Student: The target is a Capnocytophaga protein annotated as "Zn-ribbon-containing, possibly RNA-binding protein and truncated derivatives", perhaps just one domain of it.

Target sequence: MDGNTNTLSEVIQQIVKQNHLTYGLQKASLPELWNELMGKAIAKYTSSVELKGSTLYVHLTSPALSNELSYGKSKIIDNLNERLGEPLIQKLIFLN

Starting minibinder: MIERIKELLAERKAETSKEKKKELAREIFSVAFDVERDMYRNGVTDHSELENLIEEVIKLVKQ

A model of the two together, with the target as the first chain:
């Protein structure tokens, strides 16, 4: 590799840059992943999905649905993180 | 595990206690998330039966 004069610091910086791009792509994919995981019926009541830091905010337009789904938050988080390939989501908040 | 969802849904339809109905809905969603995870892990792409059952549960929850 002709450019093999990269220092350890340069390699670490390239890894960090790649991780920021990966996070951005994963963050952007979450609305679709939510719809795929939860299905069409729940997607119908979902008005927005946004990751801020490690907290996923999901706007549900049905308070009754939000109440029942709140008991399954940990499974939802685990299933989303599995599709993302890493534990990106630590907390899930339902907004109305 | 889809058969378990069908059993729970039948129990909910026959149940008259509001609190028991809520518990059954929560169990249905819990099992559904396990089914979805297993389908994802095994590359199963036909989700239509699960989707129909979840739609039915949501209609009942919103009544």
């Amino acid at each position: 590799m002709d450019g093999n004069t990269n220092t350890l610091s340069e390699v670490i910086q390239q890894i960090v840059k790649q991780n920021h791009l990966t996070y951005g792509l994963q963050k952007a994919s979450l609305p679709e992943l939510w719809n795929e995981l939860m299905g069409k019926a729940i997607a119908k009541y979902t008005s927005s999905v946004e990751l801020k830091g490690s907290t996923l905010y999901v706007h549900l337009t049905s308070p009754a649905l939000s109440n029942e789904l709140s008991y399954g938050k940990s499974k939802i988080i685990d299933n989303l993180n599995e599709r993302l390939g890493e534990p990106l989501i630590q907390k899930l908040i339902f907004l109305n | 595990m889809i058969e378990r969802i069908k059993e729970l849904l039948a129990e909910r339809k026959a149940e008259t206690s509001k609190e028991k109905k809520k518990e059954l809905a929560r169990e249905i969603f819990s099992v559904a998330f396990d089914v979805e995870r297993d389908m994802y892990r095994n590359g199963v792409t036909d989700h239509s039966e699960l989707e129909n059952l979840i739609e039915e549960v949501i209609k009942l929850v919103k009544q």

All structures and outcomes here are computed, and none has been measured.

What does F29Y+Y40W+R41K do to the starting binder?

Tutor: It comes out far behind in the prediction. In the binder's second helix, F29 lies against target E68 and L69, while Y29 keeps only L69. W40 adds target E82 to the old contact with R83, and K41 retains the salt bridge to E82 but loses arginine's packing. The new hydroxyl at 29 may suit its partly nonpolar surroundings poorly, though no replacement is isolated.

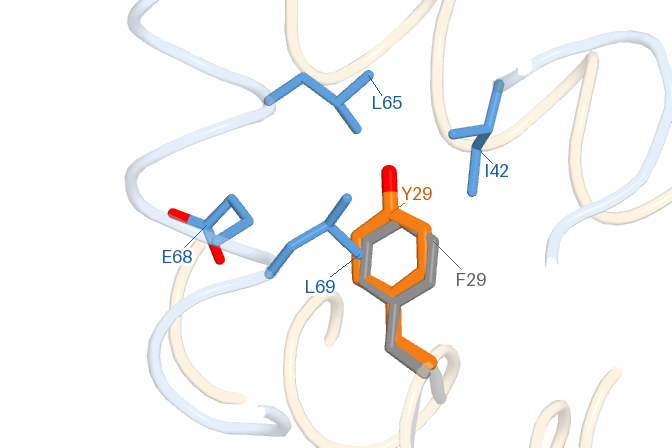
F29Y near target I42, L65, E68 and L69, with the old side chain gray, the new one orange and target residues blue. Here and below, any dashes link polar atoms that lie close in one sampled model; the text follows the consensus of the predictions, so the two can differ.

Student: What about A32Y+E36K, again on the starting design?

Tutor: The modelled interaction gets stronger, making this the best design so far. Binder A32 had no steady partner, whereas Y32 rests against target M38 and hydrogen-bonds to its backbone. Binder K36 gives up glutamate's salt bridge to target R83, stays against L37 and bonds to the backbone of target E36. Both longer side chains reach exposed backbone, which plausibly helps. Both carry forward.

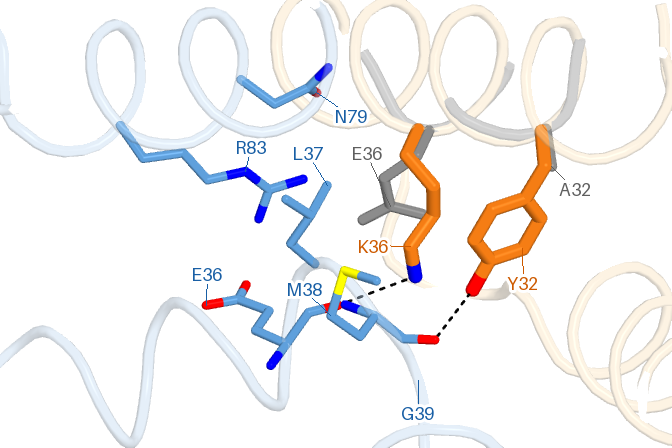
A32Y+E36K beside target E36, L37, M38 and R83.

Student: How does R26W+R37I compare with that?

Tutor: It falls far behind in the prediction. Binder W26 still touches target E68 and Y71, but a hydrogen bond replaces the salt bridge to E68. Binder I37 lies against target D78 and E82 without arginine's salt bridges to them. These acidic patches probably prefer positive partners.

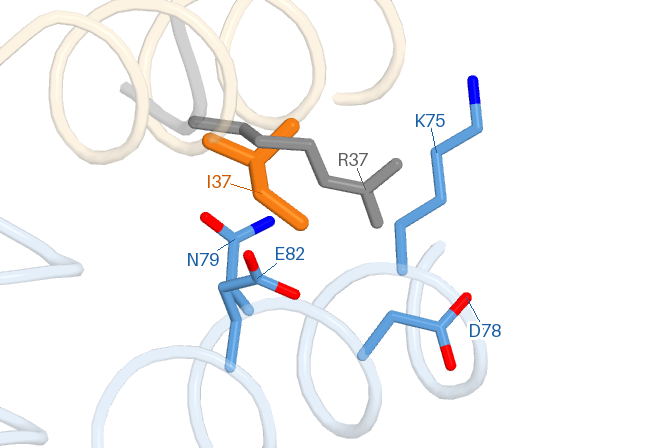
R37I near target D78, N79 and E82.

Student: And Y32F+E51Q+I58L?

Tutor: The modelled interaction weakens. Binder F32 touches target M38 and I42 but has no hydroxyl to bond with the backbone. In the third helix, Q51 loses glutamate's hydrogen bonds to the backbone of target K40 and A41. Binder L58 keeps target A41 and I42 and adds L65. The extra nonpolar contact apparently cannot repay the lost polar ones.

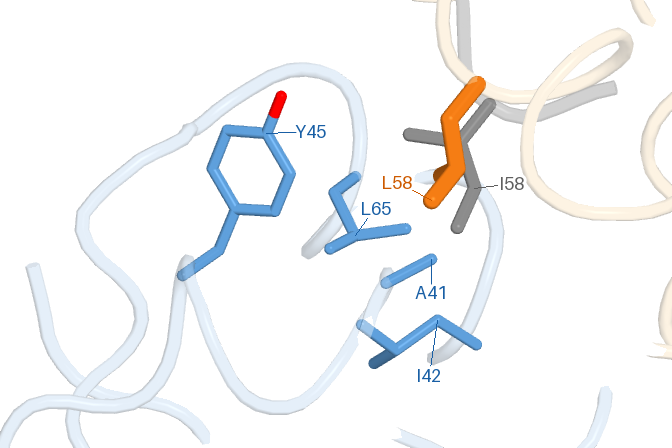
I58L among target A41, I42, Y45 and L65.

Student: What happens with R26I+E51D?

Tutor: This variant comes out behind in the prediction. Binder I26 keeps target Y71 but loses E68, salt bridge included. Binder D51 only grazes target G39. Aspartate preserves the charge but is a carbon shorter, so it probably cannot reach the backbone that glutamate bonds to.

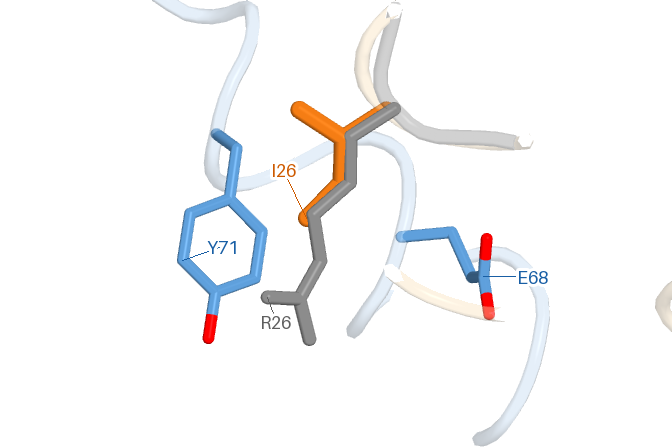
R26I beside target E68 and Y71.

Student: How does F33L+I54P+K62E fare?

Tutor: The modelled interaction is much weaker. Binder F33 sits among target M38, L69, K75 and I76; the smaller L33 gains L37 but loses M38 and L69. Binder P54 gains contact with target M38 and I42, although proline lacks the backbone NH a helix needs. Binder E62 hydrogen-bonds to target Y45, which lysine rested against. An underfilled pocket or a distorted helix could each be responsible.

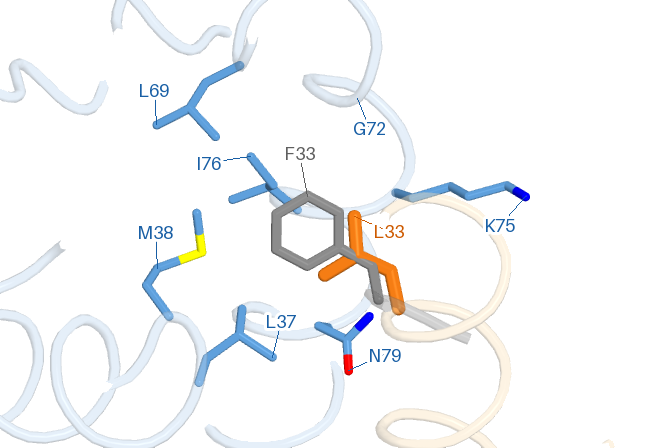
F33L among target L37, M38, L69, K75 and I76.

Student: And F33Q+E51L?

Tutor: It lands far behind in the prediction, with no reliable placement on the target, so new contacts cannot be read. Chemically, Q33 brings a polar amide to a largely nonpolar pocket, while L51 has no side-chain group to accept the target's backbone hydrogen bonds. Either could be costly.

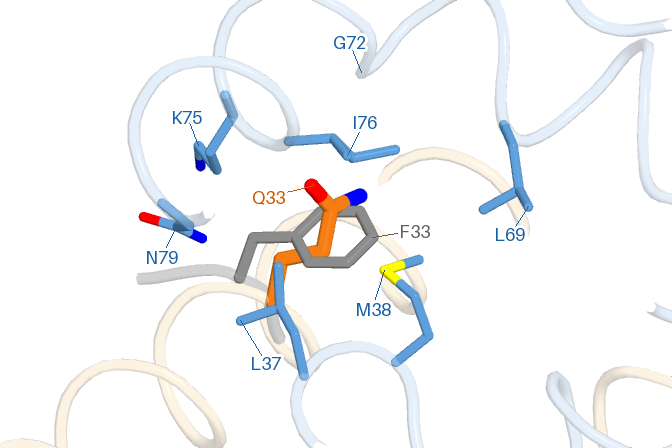
F33Q with target M38, L69, K75 and I76.

Student: What does R26K+S30Q+E51D give?

Tutor: A weaker modelled interaction. Binder K26 remains against target E68 and Y71 and hydrogen-bonds to Y71, but the salt bridge disappears. Binder Q30 trades serine's hydrogen bonds with target K75 for packing there and a bond to the backbone of Y71. D51 again only brushes target G39. Keeping a charge does not guarantee keeping its contacts.

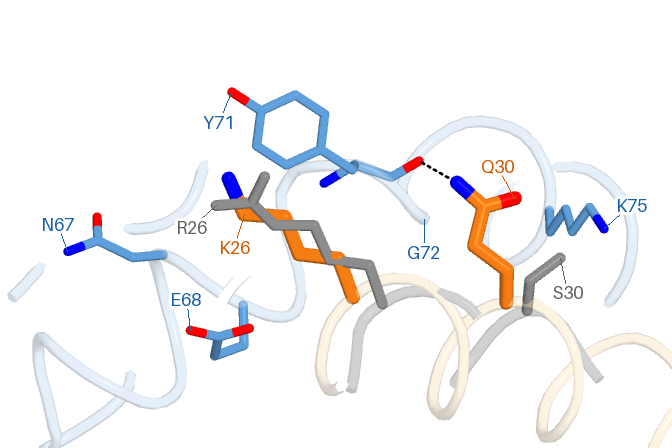
R26K+S30Q near target E68, Y71 and K75.

Student: What about K22P+R26M+F33Y?

Tutor: The prediction puts it far behind. Binder position 22 hardly meets target E68 before or after, but proline may disturb the second helix. Binder M26 keeps only target Y71. Binder Y33 holds target M38, K75 and I76 and gains G72, losing L69 and the backbone hydrogen bond to N79. The damage cannot be assigned to one replacement.

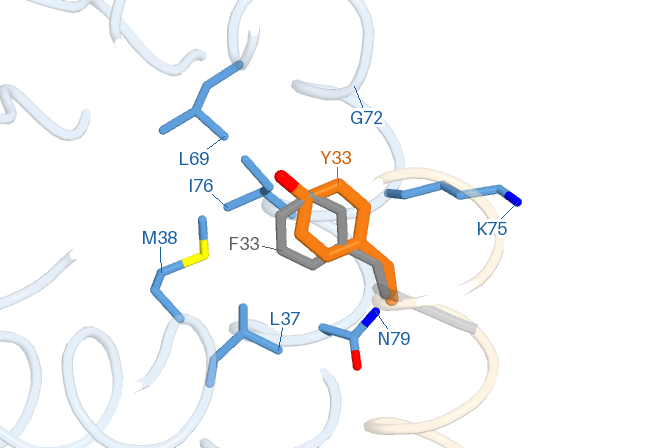
F33Y among target M38, L69, G72, K75 and I76.

Student: And F33Y+R41K?

Tutor: It comes out about level in the prediction, so the best design so far stays. Binder Y33 makes the same exchange of target L69 for G72, and K41 keeps the salt bridge to target E82. Both seem tolerable, which points suspicion toward the other replacements that accompanied them earlier.

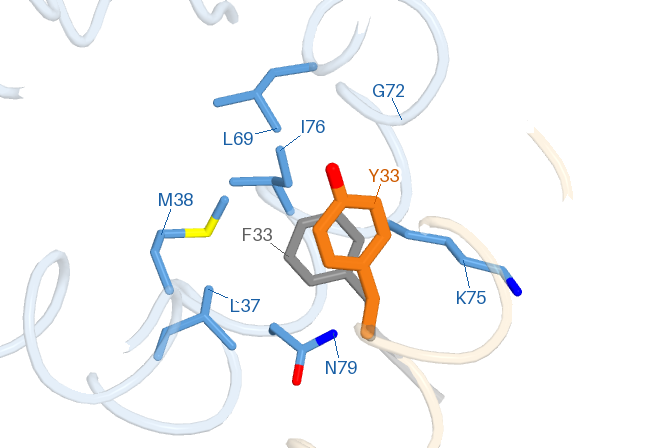
F33Y with target L69, G72, I76 and N79.

Student: How about Y32A+Y40R?

Tutor: The modelled interaction weakens sharply. Binder A32 loses tyrosine's packing and hydrogen bond with target M38. Binder R40 gains a salt bridge to target E82 but brings its positive charge close to R83. A neutral ring can lie across this oppositely charged pair without repelling either, which may be why it fits.

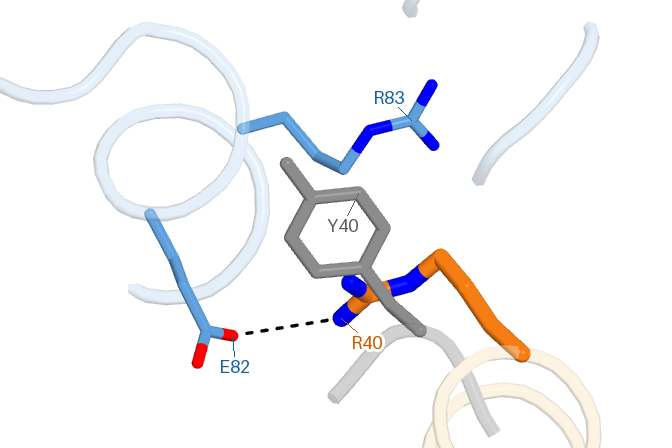
Y40R beside target E82 and R83.

Student: What does M39Y+Y40F+V61Q do?

Tutor: It comes out ahead in the prediction and becomes the best design so far, with all three replacements carried forward. Binder position 39 has no steady target contact either way. F40 still covers target E82 and R83, so the hydroxyl seems dispensable. Binder V61 touched target A64 and E68, while Q61 hydrogen-bonds to E68. Offering that acid a polar partner is a plausible gain, though it is not isolated.

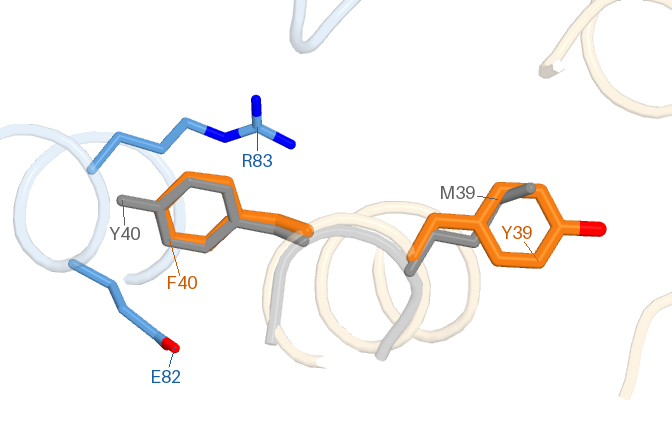
M39Y+Y40F, with target E82 and R83.

Student: From that design, how does S30T+Y32H+E51I fare?

Tutor: It drops far behind in the prediction, and its position on the target is too uncertain to describe. All three original residues made hydrogen bonds, to target K75, M38 and K40 respectively. Threonine adds a branch, histidine has less reach than tyrosine, and isoleucine's side chain cannot hydrogen-bond, so several anchors may be disturbed together.

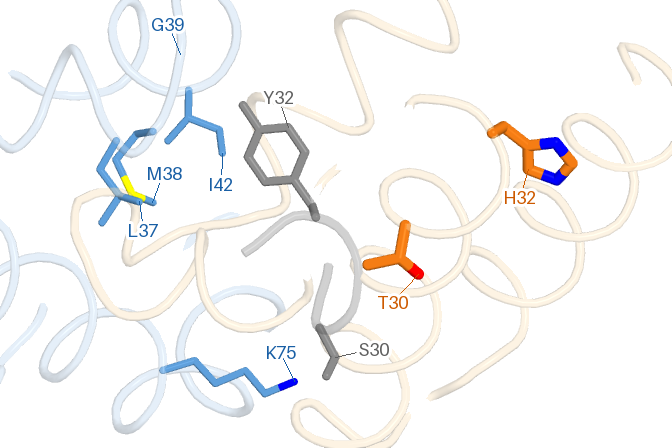
S30T+Y32H laid onto the earlier design's pose, near target M38, G39 and K75.

Student: And K36R+K62A?

Tutor: The modelled interaction gets weaker. Binder R36 keeps the bond to the backbone of target E36 and adds one to L37, but the backbone hydrogen bond with R83 goes. Binder A62 loses lysine's hydrogen bond to target Y45. Nearby, binder F33 loses target L37 and N79, so arginine's bulk may shift the fit.

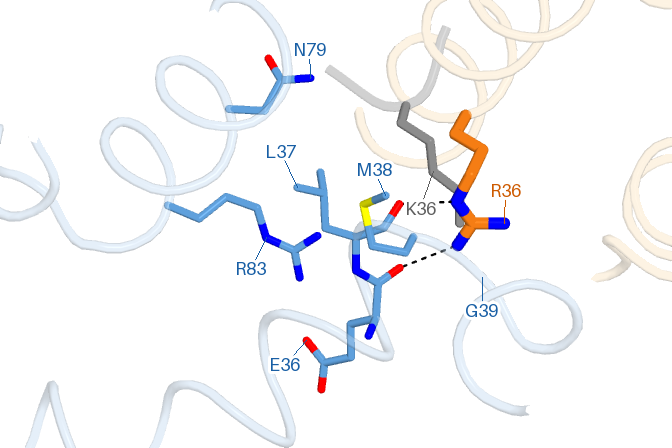
K36R near target E36, L37, M38 and R83.

Student: What about R12M+Y39L+F40I?

Tutor: That variant is behind in the prediction. Binder positions 12, in the first helix, and 39 have no steady target partner before or after. I40 keeps target R83 but exchanges E82 for L37. A branched side chain may cover the charged pair less well than a ring, although effects on the binder's own fold remain possible.

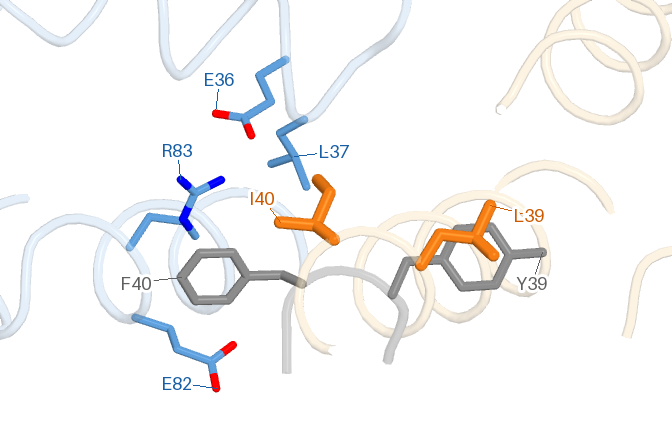
Y39L+F40I, with target L37, E82 and R83.

Student: How does F29H+I58L+Q61K do?

Tutor: The modelled interaction becomes much weaker. Binder H29 keeps target E68 and L69 but loses L65, and binder L58 also leaves L65, meeting I42 instead. Binder K61 touches target A64 and E68, losing glutamine's hydrogen bond without forming a salt bridge. Poorer cover of the nonpolar patch at L65 may contribute.

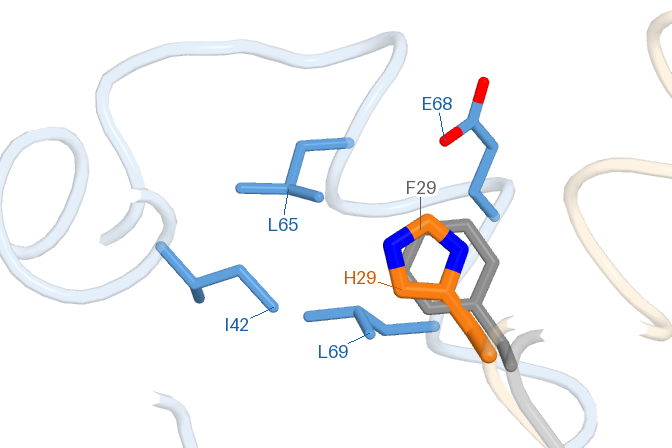
F29H near target L65, E68 and L69.

Student: And F40K+S48D+I58Y?

Tutor: It ends up far behind in the prediction. Binder K40 loses the ring's packing and puts positive charge near target R83, as arginine did. Binder D48 only skims the target's K40, where serine had no steady contact. Binder Y58 adds target I42 to A41 and L65, but binder F29 loses L65, perhaps through crowding.

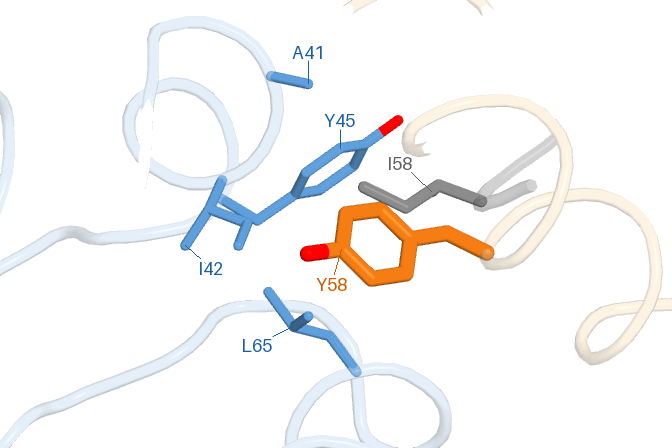
I58Y among target A41, I42, Y45 and L65.

Student: What comes of F29Y+S30E+R41H?

Tutor: The modelled interaction is weaker. Binder Y29 keeps target L65, E68 and L69, so its contacts explain little. Binder E30 loses serine's hydrogen bonds and hardly reaches target K75, despite the opposite charge. Binder H41 replaces the salt bridge to target E82 with a hydrogen bond. Those polar losses are the likelier cause.

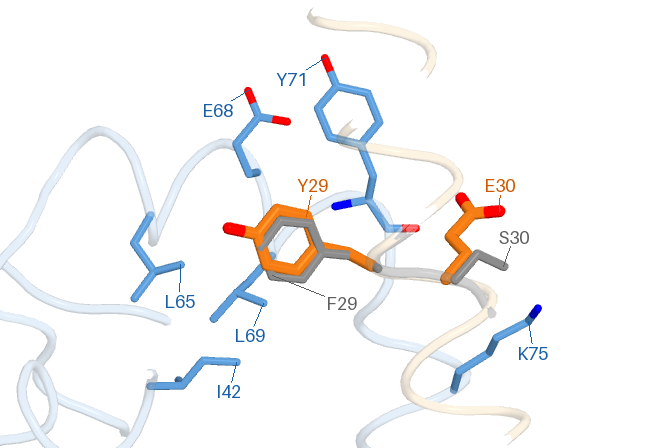
F29Y+S30E near target L65, E68, L69 and K75.

Student: What about F29I+I54V?

Tutor: It comes out far behind in the prediction. Binder I29 keeps target L69 but moves from L65 and E68 to Y71 and G72. Binder V54 settles against target A41 and I42, where isoleucine only grazed A41. Binder S30 also loses its bonds to target K75, and F33 loses L69, suggesting that the smaller side chains let the binder slide.

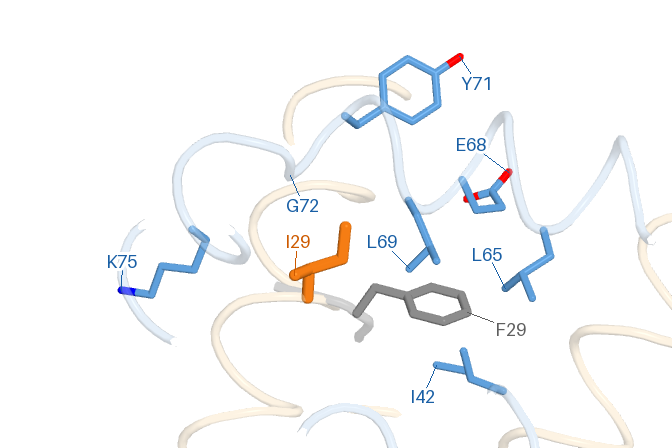
F29I with target L65, E68, L69, Y71 and G72.

Student: Which design is best overall?

Tutor: The one carrying A32Y+E36K+M39Y+Y40F+V61Q. It comes out ahead of the start in the prediction, with a confidently modelled interface.

Final sequence: MIERIKELLAERKAETSKEKKKELAREIFSVYFDVKRDYFRNGVTDHSELENLIEEVIKLQKQ

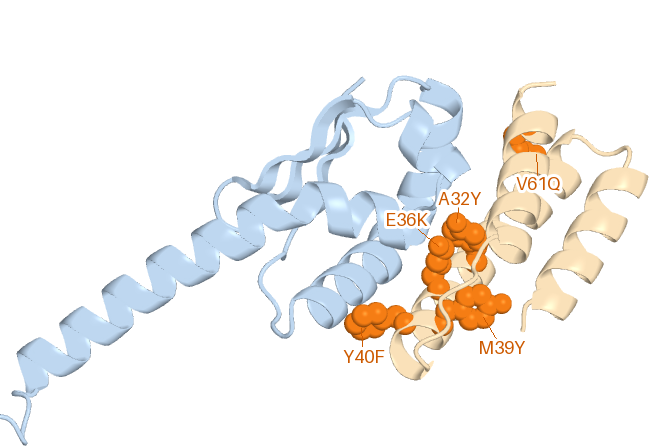
The final complex, with the target pale blue, the binder pale orange and side chains that differ from the start as orange spheres.

Student: What does this target want from a binder?

Tutor: The predictions favor an aromatic center on the second helix, although replacements came in groups, so individual preferences are inferred. Binder F29 covers target L65 and L69, and F33 fills the pocket of L37, M38, L69 and I76, where tyrosine also seems tolerated. Y32 supplies both a ring and a hydroxyl for target M38, and a neutral ring at binder 40 spans target E82 and R83.

Around that center, they favor polar side chains of the right length: binder S30 and D34 for target K75, K36 for the backbone of target E36, arginine at 26 and 37, and a positive residue at 41 for target E82. On the third helix, binder E51 reaches the backbone of target K40, I58 covers target A41 and L65, Q61 bonds to target E68, and K62 to target Y45.

The predictions argue against shrinking the central rings, placing positive charge at binder 40, shortening or neutralizing E51, putting proline in the helices, and trading hydrogen bonds for extra nonpolar contact.